Designing an antibody Fv against a bacterial DUF2480 family protein

The target is a bacterial DUF2480 family protein: MKTIFLDDFLINGILKEKAFNEKVNKLNWDEFIDKRVLIKGCTNVPVPTWAYLIITARLSQKAKRIYFGEIKRPIEIYNREKSND

The starting Fv, numbered sequentially along each chain, is: VH: QVQLVESGGGVVHPGRSLRLSCAASGFTFSNSHMHWVRQAPGKGLEWVAVIFAGDGEKYYGDSVKGRFTISRDNSKNTLYLQMHSLRAEDTAVYYCAKGGPYKSFFDDIDSRFKLDVWGQGTLVTVSS VL: QSVLTQPPSVSEAPRQRVTISCSGSSSDLMDDDINWYQQLPGKAPKLLIYYNNKRASGVSDRFSGSKSGTSASLAISGLQSEDEADYYCAAFEFLEGMAVFGTGTKVTVL

Predicted structure:
């Protein structure tokens, strides 16, 4: 199980679209192949909808399952095996 | 080199409190997820609690939830277990164990339970 | 309640191979990576295998781990008297926020 912390993308407390996209393009998304992945939002600022959409789009190509929220009863948002039904 | 040393065990009556300490050395303590694991006499290993590096989230085994509190002092490289309302069933050797390090962006949750360093244990006996 | 079940004991002659099974009470528990710990008599536990099949530093290649479907396995080849210990599988059940140790297996060298 892997976690993506959106807090780690903040620059001076802000998610900036250009810097966010540059960082996303440099990360090794192959680490998520066939993994369960938790997307954890920011603690102190609201996360823009486009940031969640970009992360989810990247993960759906690699991950087995995608969850949103916290450890312990997160929300399942994607399951590759169910998408085959 | 990398070392964990537990202390604070002893004999206490049921209903009393006790605080265990674990002194850490030889690694970056603040970057490591830290655990308590116990073993009752003649029994297997039972996970007690974890405190994560990074966000500092805490999780507890069902048998101790609400009675035990895990904490850490990164300035002293020390992990703690505060135990309240002790019962005979809490009699065990208590081990401090080091989990894997926190990784920015893509943290591996499974690495948090990779317990690669253990202390020698401290005995807690709860008897009337 | 999530449980990792192991046989209570296994035994075999010196230089032979022994395997220890580890079965989860649910498929979600077995989706998590399995680690293995050795506890020599009177000693603290020691990490042997992590992430199902990776040996910890300094662990002999006589120890190997595998995971298939709903079951994990630890194998000890070339069995030696020094291998007499208790062995535990373990996982962190992240959907429940709990770590789980297996019931434990005592290995005896005949």
């Amino acid at each position: 199980m892997k976690t993506i912390f959106l807090d780690d993308f903040l620059i001076n407390g802000i998610l900036k679209e250009k810097a966010f996209n540059e960082k996303v393009n440099k990360l090794n998304w192959d680490e998520f192949i066939d993994k369960r992945v938790l997307i954890k939002g920011c603690t102190n600022v609201p996360v823009p909808t486009w940031a969640y959409l970009i992360i989810t789009a990247r993960l759906s190509q690699k991950a087995k399952r995608i969850y949103f929220g916290e450890i312990k009863r997160p929300i399942e948002i994607y399951n590759r095996e169910k998408s085959n039904d | 080199q990398v070392q964990l040393v537990e202390s604070g065990g002893g004999v206490v009556h049921p209903g009393r409190s006790l605080r265990l300490s674990c002194a850490a050395s030889g690694f970056t303590f603040s970057n490591s997820h830290m655990h308590w694991v116990r073993q009752a006499p003649g029994k297997g290993l039972e996970w007690v609690a974890v405190i994560f590096a990074g966000d500092g989230e805490k999780y507890y085994g069902d048998s101790v939830k609400g009675r035990f509190t895990i904490s850490r002092d990164n300035s002293k490289n020390t992990l703690y277990l505060q135990m309240h309302s002790l019962r005979a069933e809490d009699t065990a050797v208590y081990y401090c164990a080091k989990g894997g390090p926190y990784k920015s962006f893509f943290d591996d949750i499974d690495s948090r339970f990779k317990l690669d360093v253990w202390g020698q244990g401290t005995l807690v006996t709860v008897s009337s | 309640q999530s449980v990792l079940t192991q046989p209570p004991s296994v035994s075999e002659a010196p230089r032979q191979r022994v395997t220890i099974s580890c079965s989860g009470s649910s498929s979600d528990l077995m989706d998590d990576d399995i680690n293995w710990y050795q506890q020599l008599p009177g000693k603290a536990p020691k990490l042997l295998i992590y992430y199902n099949n990776k040996r910890a530093s300094g662990v002999s290649d006589r120890f190997s781990g595998s995971k298939s479907g709903t079951s994990a396995s630890l194998a000890i080849s070339g069995l030696q008297s020094e291998d007499e210990a208790d062995y535990y599988c373990a996982a962190f059940e992240f959907l429940e926020g709990m770590a789980v140790f297996g019931t434990g297996t005592k290995v005896t060298v005949l």

Every structure and binding effect described here is a computer prediction, not a measurement.

What does VH Y59F + VL D32N do to the starting design? It scores about level, so the start remains the incumbent, the best design so far. VH F59, in CDR-H2, rests against target I71, and VL N32, in CDR-L1, hydrogen-bonds to target R36. The start cannot be placed reliably on the target, so there are no earlier contacts to compare.

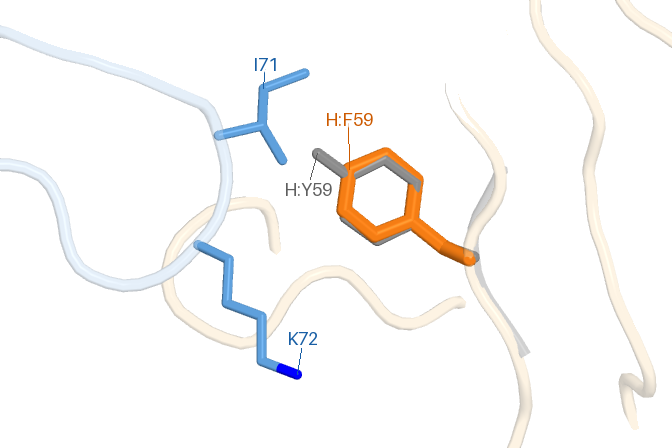
VH Y59F beside target I71 and K72, with the old side chain in gray, the new one in orange and target residues in blue. Only one of the repeated predictions is pictured each time, with dashes for its possible hydrogen bonds; the description keeps to bonds found in a majority of the models.

How does VH Y102S + F106R fare? This step scores below the incumbent. Two aromatic side chains in CDR-H3 give way to a small polar one and a charged one. Neither design has a dependable binding mode, so contacts cannot explain the drop.

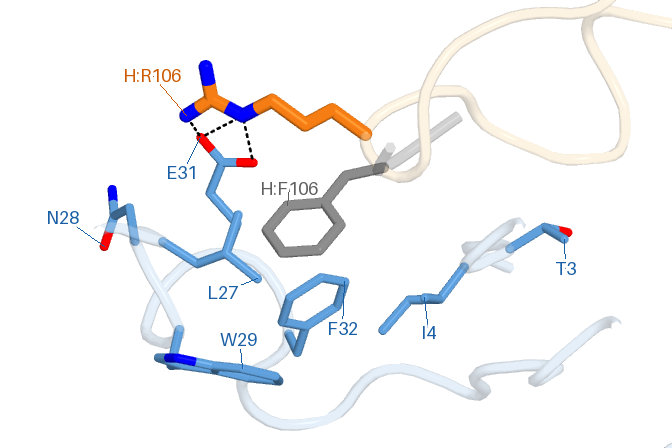
VH F106R among target residues including I4, L27, E31 and F32.

Does VL D28E + L95M make a difference? It scores about the same, and the incumbent stays. The edits keep an acid in CDR-L1 and a hydrophobic residue in CDR-L3, and the Fv's position on the target remains uncertain.

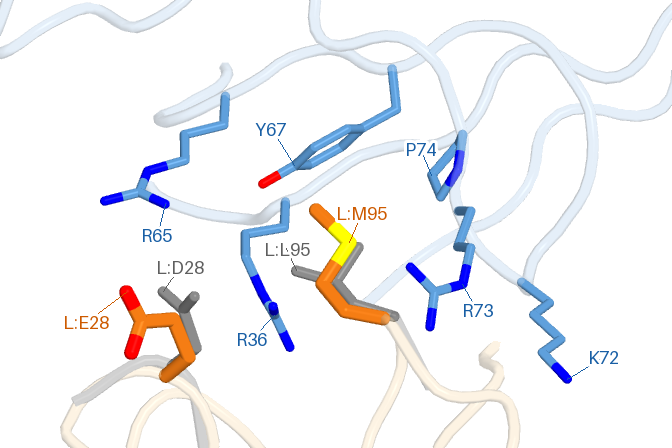
VL D28E and L95M with target R36, R65, Y67, K72, R73 and P74.

What comes of VH F105Y + VL F92I? It scores far above the start and becomes the incumbent. The complex is now well defined. VH Y105, in CDR-H3, uses its backbone to hydrogen-bond to target D8 and to the backbone of target F5, and it lies against target D8, F9 and K23. An aromatic ring with a polar tip plausibly suits this mix of hydrophobic and charged neighbours. VL I92, in CDR-L3, makes no lasting target contact, but it could act indirectly, so the credit belongs to the pair.

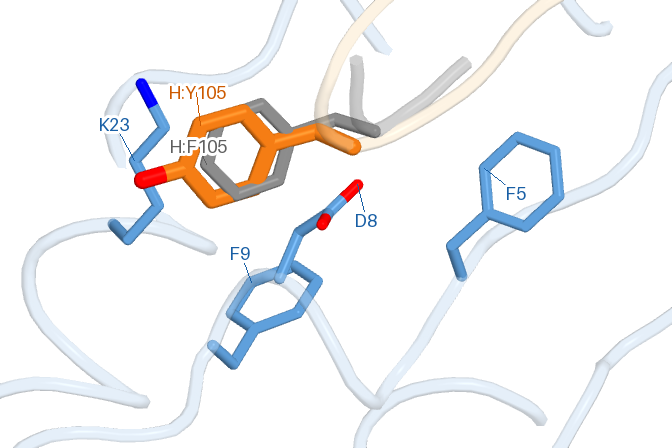
VH F105Y with target F5, D8, F9 and K23.

Where does VH Y105A + R112I land? It falls far below the incumbent. In CDR-H3, alanine removes the ring that lies against target D8, F9 and K23, while the isoleucine side chain cannot reproduce the hydrogen bond from VH R112 to target T3. The Fv no longer docks convincingly, and either edit could be responsible.

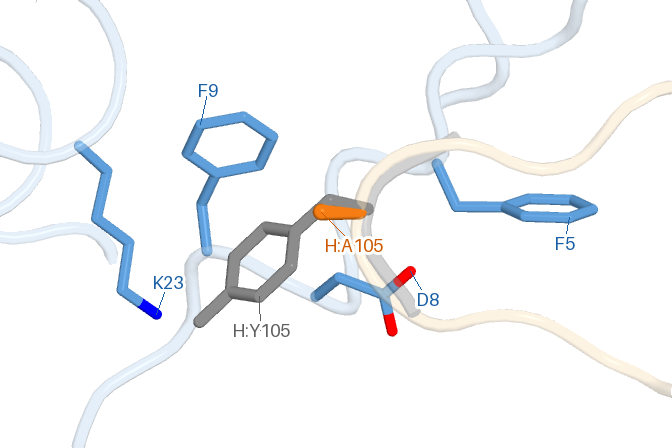
VH Y105A beside target F5, D8, F9 and K23.

What about VH K103F + D108E, both in CDR-H3? This step is expected to reduce affinity sharply. In the incumbent, VH K103 only grazes target F5, D8 and E31, while VH D108 forms a salt bridge with target K2. The variant has no reliable placement. Glutamate keeps the charge, so the trouble may be its extra length, the loss of the lysine, or both.

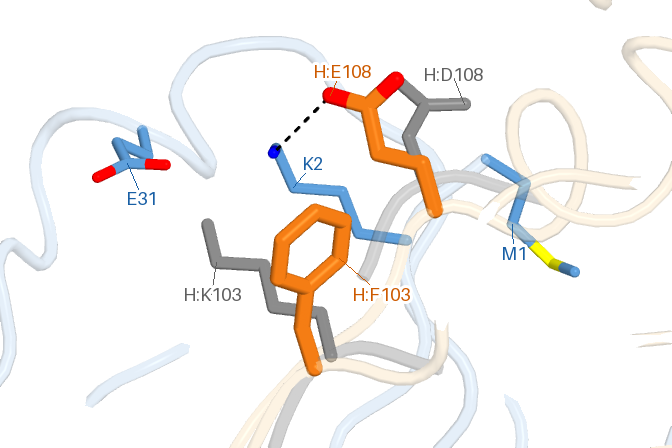
VH K103F and D108E with target M1, K2 and E31.

How does CDR-L3 respond to VL L95G + G97A? The design scores far above the incumbent and replaces it. VL L95 leans on target P74, whereas G95 makes a backbone-to-backbone hydrogen bond with target R73. VL G97 only brushes target I71 and K72, whereas A97 settles against I71. Elsewhere, VH Y105 gains a hydrogen bond to target K23, and VL D28 takes over from VL D32 in a salt bridge with target R36. Glycine may let the loop fit more closely while alanine adds a small hydrophobic contact, though their effects are not separated.

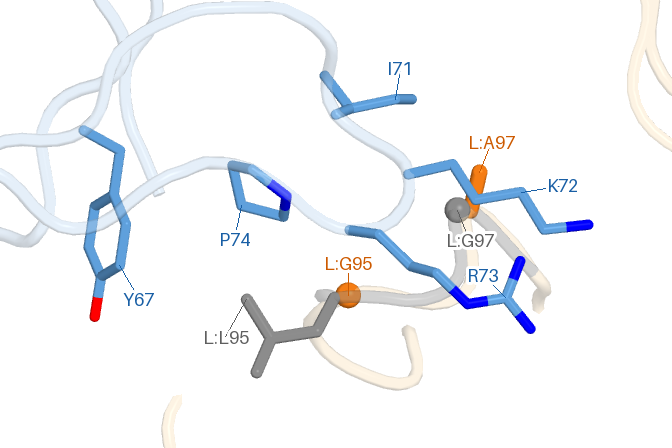
VL L95G and G97A with target Y67, I71, K72, R73 and P74.

What follows from VH K103S + D107N? Predicted affinity drops steeply. In the incumbent, VH K103 hardly meets the target, but VH D107 pairs its backbone with that of target T3 and lies against target F5. After the edits the binding mode is uncertain. Asparagine could in principle keep a backbone bond, so the loss of either charge may instead unsettle CDR-H3.

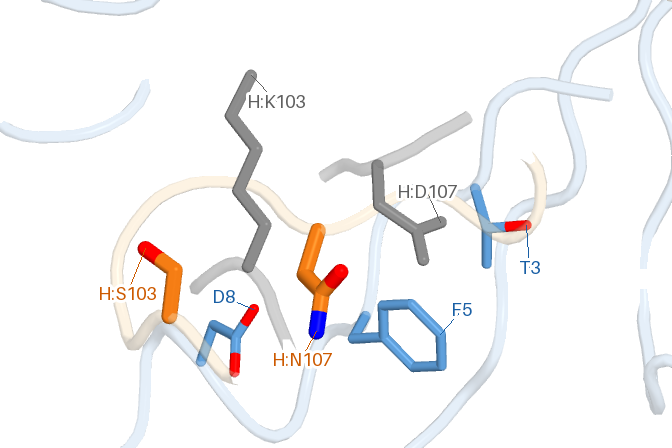
VH K103S and D107N near target T3, F5 and D8.

How does VH K103Y + VL A97P compare? It scores far below the incumbent. VH Y103 skims target F5 and D8 just as the lysine does, and VL P97 keeps the contact with target I71 and adds K72. VL E96 also reaches target K72, and the salt bridge to target R36 shifts from VL D28 to D32. These contacts do not explain the loss, although proline may restrict the shape of CDR-L3.

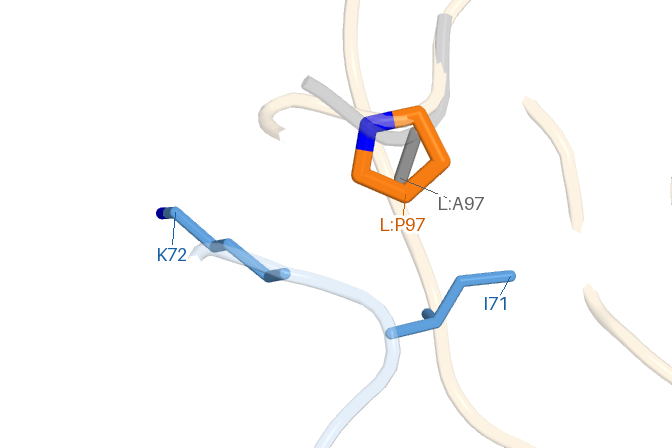
VL A97P beside target I71 and K72.

What is the effect of VH Y105F + F106R? A large reduction in affinity is expected. VH F105 still sits against target D8, F9 and K23, and reaches L27, but the hydrogen bonds to target K23 and the F5 backbone disappear. VH F106 nestles among target I4, L27, E31 and F32, whereas R106 only grazes target K2, T3 and E31. VH D107 and R112 lose contacts too. Both the missing hydroxyl and a charge beside a largely hydrophobic patch are plausible causes.

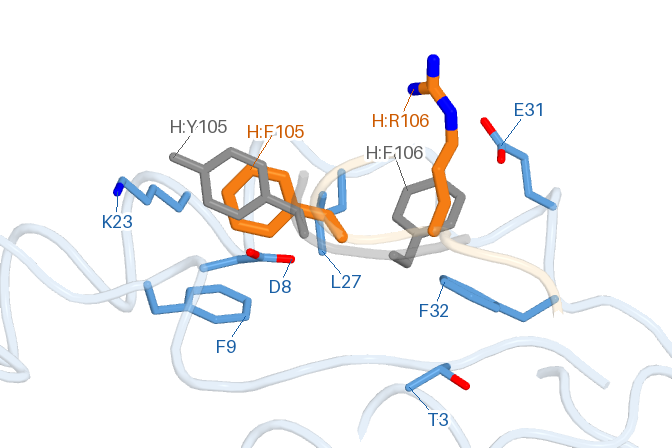
VH Y105F and F106R with target residues including D8, F9, K23, L27, E31 and F32.

And VH D55Y + F106L? The pair scores far below the incumbent. In CDR-H2, VH D55 gives up its salt bridge with target K40, and the tyrosine instead touches target D7 and hydrogen-bonds to D8. Of the phenylalanine's partners, VH L106 retains only target F32. The hydrogen bonds from VH Y105 to target K23 and from VH R112 to target T3 also go. The lost charge pairing may matter, but this step does not isolate it.

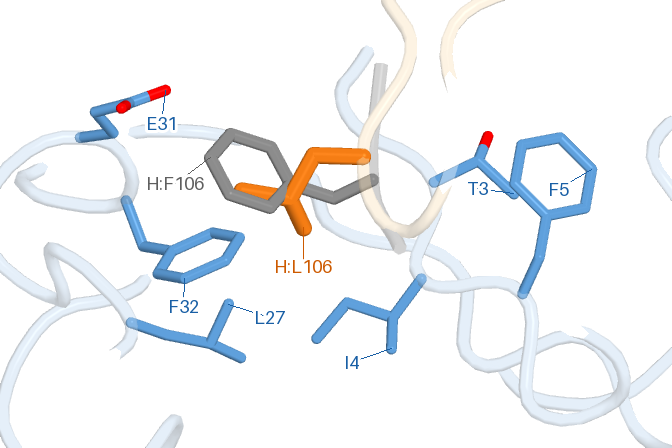
VH F106L with target T3, I4, F5, L27, E31 and F32.

What happens with VH D108E + VL A97W? It is expected to reduce affinity greatly. In the incumbent, VH D108 lies against target K2 and forms a salt bridge with it, and VL A97 fits against target I71. The variant yields no trustworthy complex. Tryptophan may be too bulky for the alanine's place, and VH D108E has now been in two losing pairs, which makes it suspect as well.

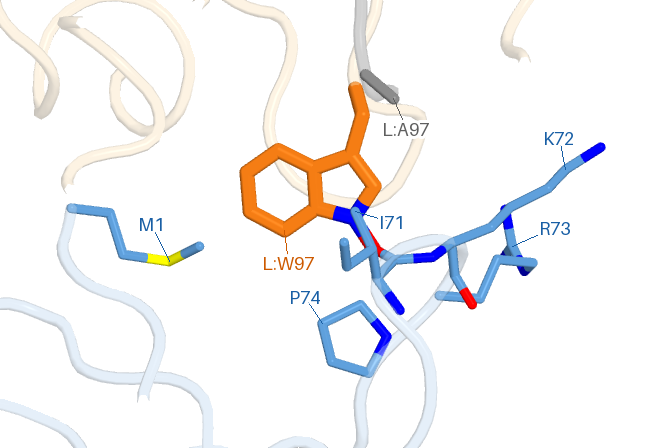
VL A97W with target M1, I71, K72, R73 and P74.

How does CDR-H2 take VH F52L + E57Q? The result scores far below the incumbent. Before the edits, VH F52 contacts target I71, and VH E57 forms a salt bridge with target K40 while lying near the like charge of target E70. Afterwards the Fv cannot be positioned with confidence. Any relief of repulsion seems to be outweighed by losing the salt bridge, the ring, or both.

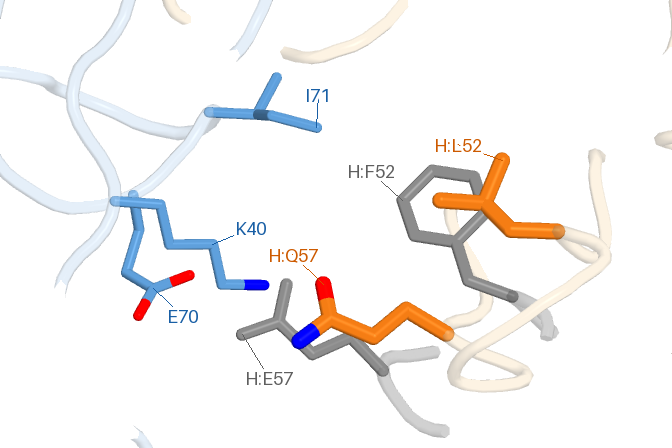
VH F52L and E57Q with target K40, E70 and I71.

Where does VH K103V + VL D32A leave the design? It scores below the incumbent. VH V103 stays as marginal to the interface as the lysine, and VL A32 loses the aspartate's hydrogen bond to the backbone of target M1. VH D108 also parts from target K2, and VH Y105 loses its hydrogen bond to target K23, which suggests that the edits disturb CDR-H3 indirectly.

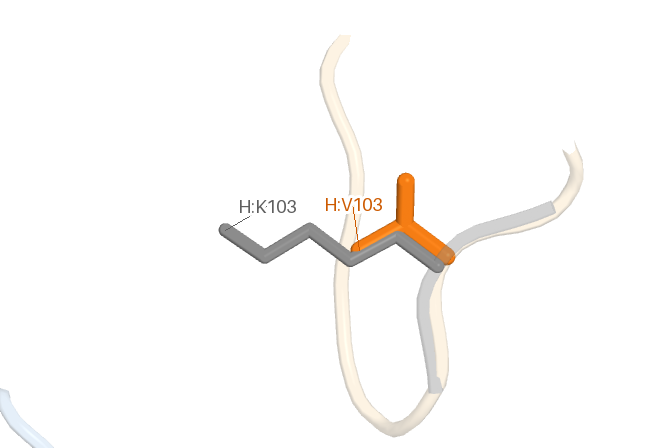
VH K103V, with no target residue near enough to be drawn.

What does VH F106V + VL D31E bring? It is expected to enhance affinity, and it becomes the incumbent. VH V106 keeps target F32 but lets go of I4, L27 and E31. In CDR-L1, VL D31 forms salt bridges with target R36 and K64, while the glutamate keeps only the one to R36. VL D32 replaces D28 as a further partner of target R36, and VH Y105 gains a hydrogen bond to the backbone of target D8.

The edited residues lose contacts, so the gain may come from their neighbours settling differently. Leucine at VH 106 also touches only target F32, yet its step scores far lower, so a smaller side chain alone does not explain the result.

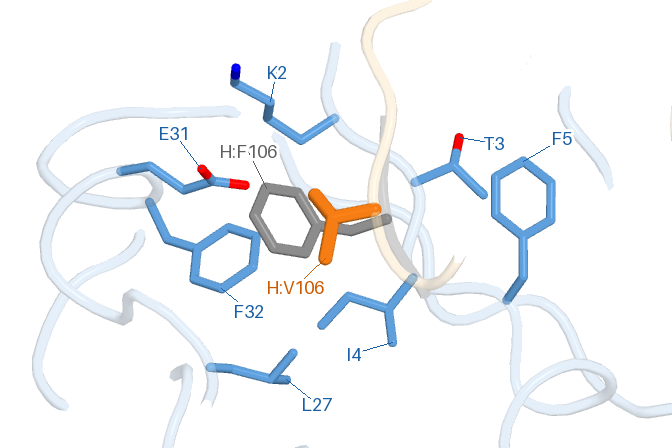
VH F106V among target residues including I4, L27, E31 and F32.

How does VH Y105I + VL G95L turn out? It scores far below the incumbent. VH I105 keeps the hydrogen bonds made by its own backbone and still touches target F9, but loses the tyrosine's other contacts with target D8 and K23. VL L95 keeps the backbone bond to target R73, so that bond does not require glycine. It also meets target M1, Y67 and P74, while VL F94 loses M1 and P74. The leucine may displace its neighbour, adding to the likely cost of removing the tyrosine.

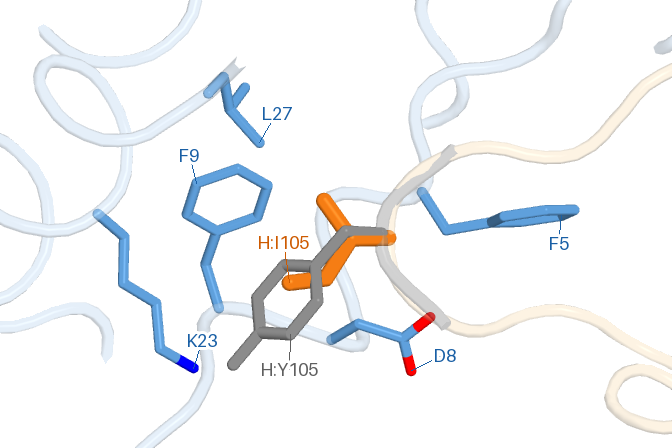
VH Y105I with target F5, D8, F9, K23 and L27.

The best design overall carries VH F105Y + F106V and VL D31E + F92I + L95G + G97A. It scores far above the start and has a confidently predicted interface.

Its sequence is: VH: QVQLVESGGGVVHPGRSLRLSCAASGFTFSNSHMHWVRQAPGKGLEWVAVIFAGDGEKYYGDSVKGRFTISRDNSKNTLYLQMHSLRAEDTAVYYCAKGGPYKSYVDDIDSRFKLDVWGQGTLVTVSS VL: QSVLTQPPSVSEAPRQRVTISCSGSSSDLMEDDINWYQQLPGKAPKLLIYYNNKRASGVSDRFSGSKSGTSASLAISGLQSEDEADYYCAAIEFGEAMAVFGTGTKVTVL

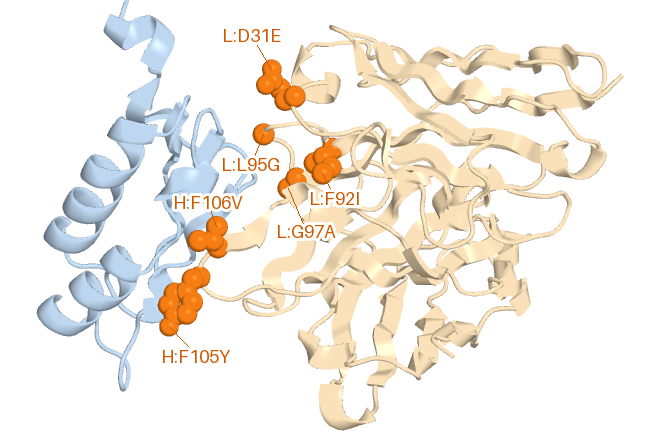
The whole final complex, with the target in pale blue, the binder in pale orange and the side chains that differ from the start as orange spheres.

Against this target, the predictions favor a CDR-H3 that runs along the target's N-terminal segment, with VH Y105, D107 and I109 bonding backbone to backbone with target F5, T3 and M1. Tyrosine is preferred at VH 105, where it offers both a ring and hydrogen bonding to the site formed by target D8, F9 and K23. VH Y102 and R112 add hydrogen bonds to target D8 and T3. At VH 106, a hydrophobic side chain meets target F32, and valine suffices alongside VL E31.

Around this core, the predictions favor acids facing the target's basic residues: VH D55 and E57 at K40, VH D108 at K2, and VL E31 and D32 at R36. Aromatic residues cover hydrophobic surface, with VH F52 and Y59 on target I71, and VL F94 on target M1, Y67 and P74. Small residues at VL 95 and 97 appear to suit the target loop from I71 to P74.

The predictions disfavor designs that replace VH Y105, put arginine at VH 106, remove the acids facing target K40, alter VH D107 or D108, or place proline or tryptophan at VL 97. Every step that replaces VH K103 also scores lower, despite its slight contact with the target. Since all edits come in pairs, these preferences are firmer for the combinations than for any single residue.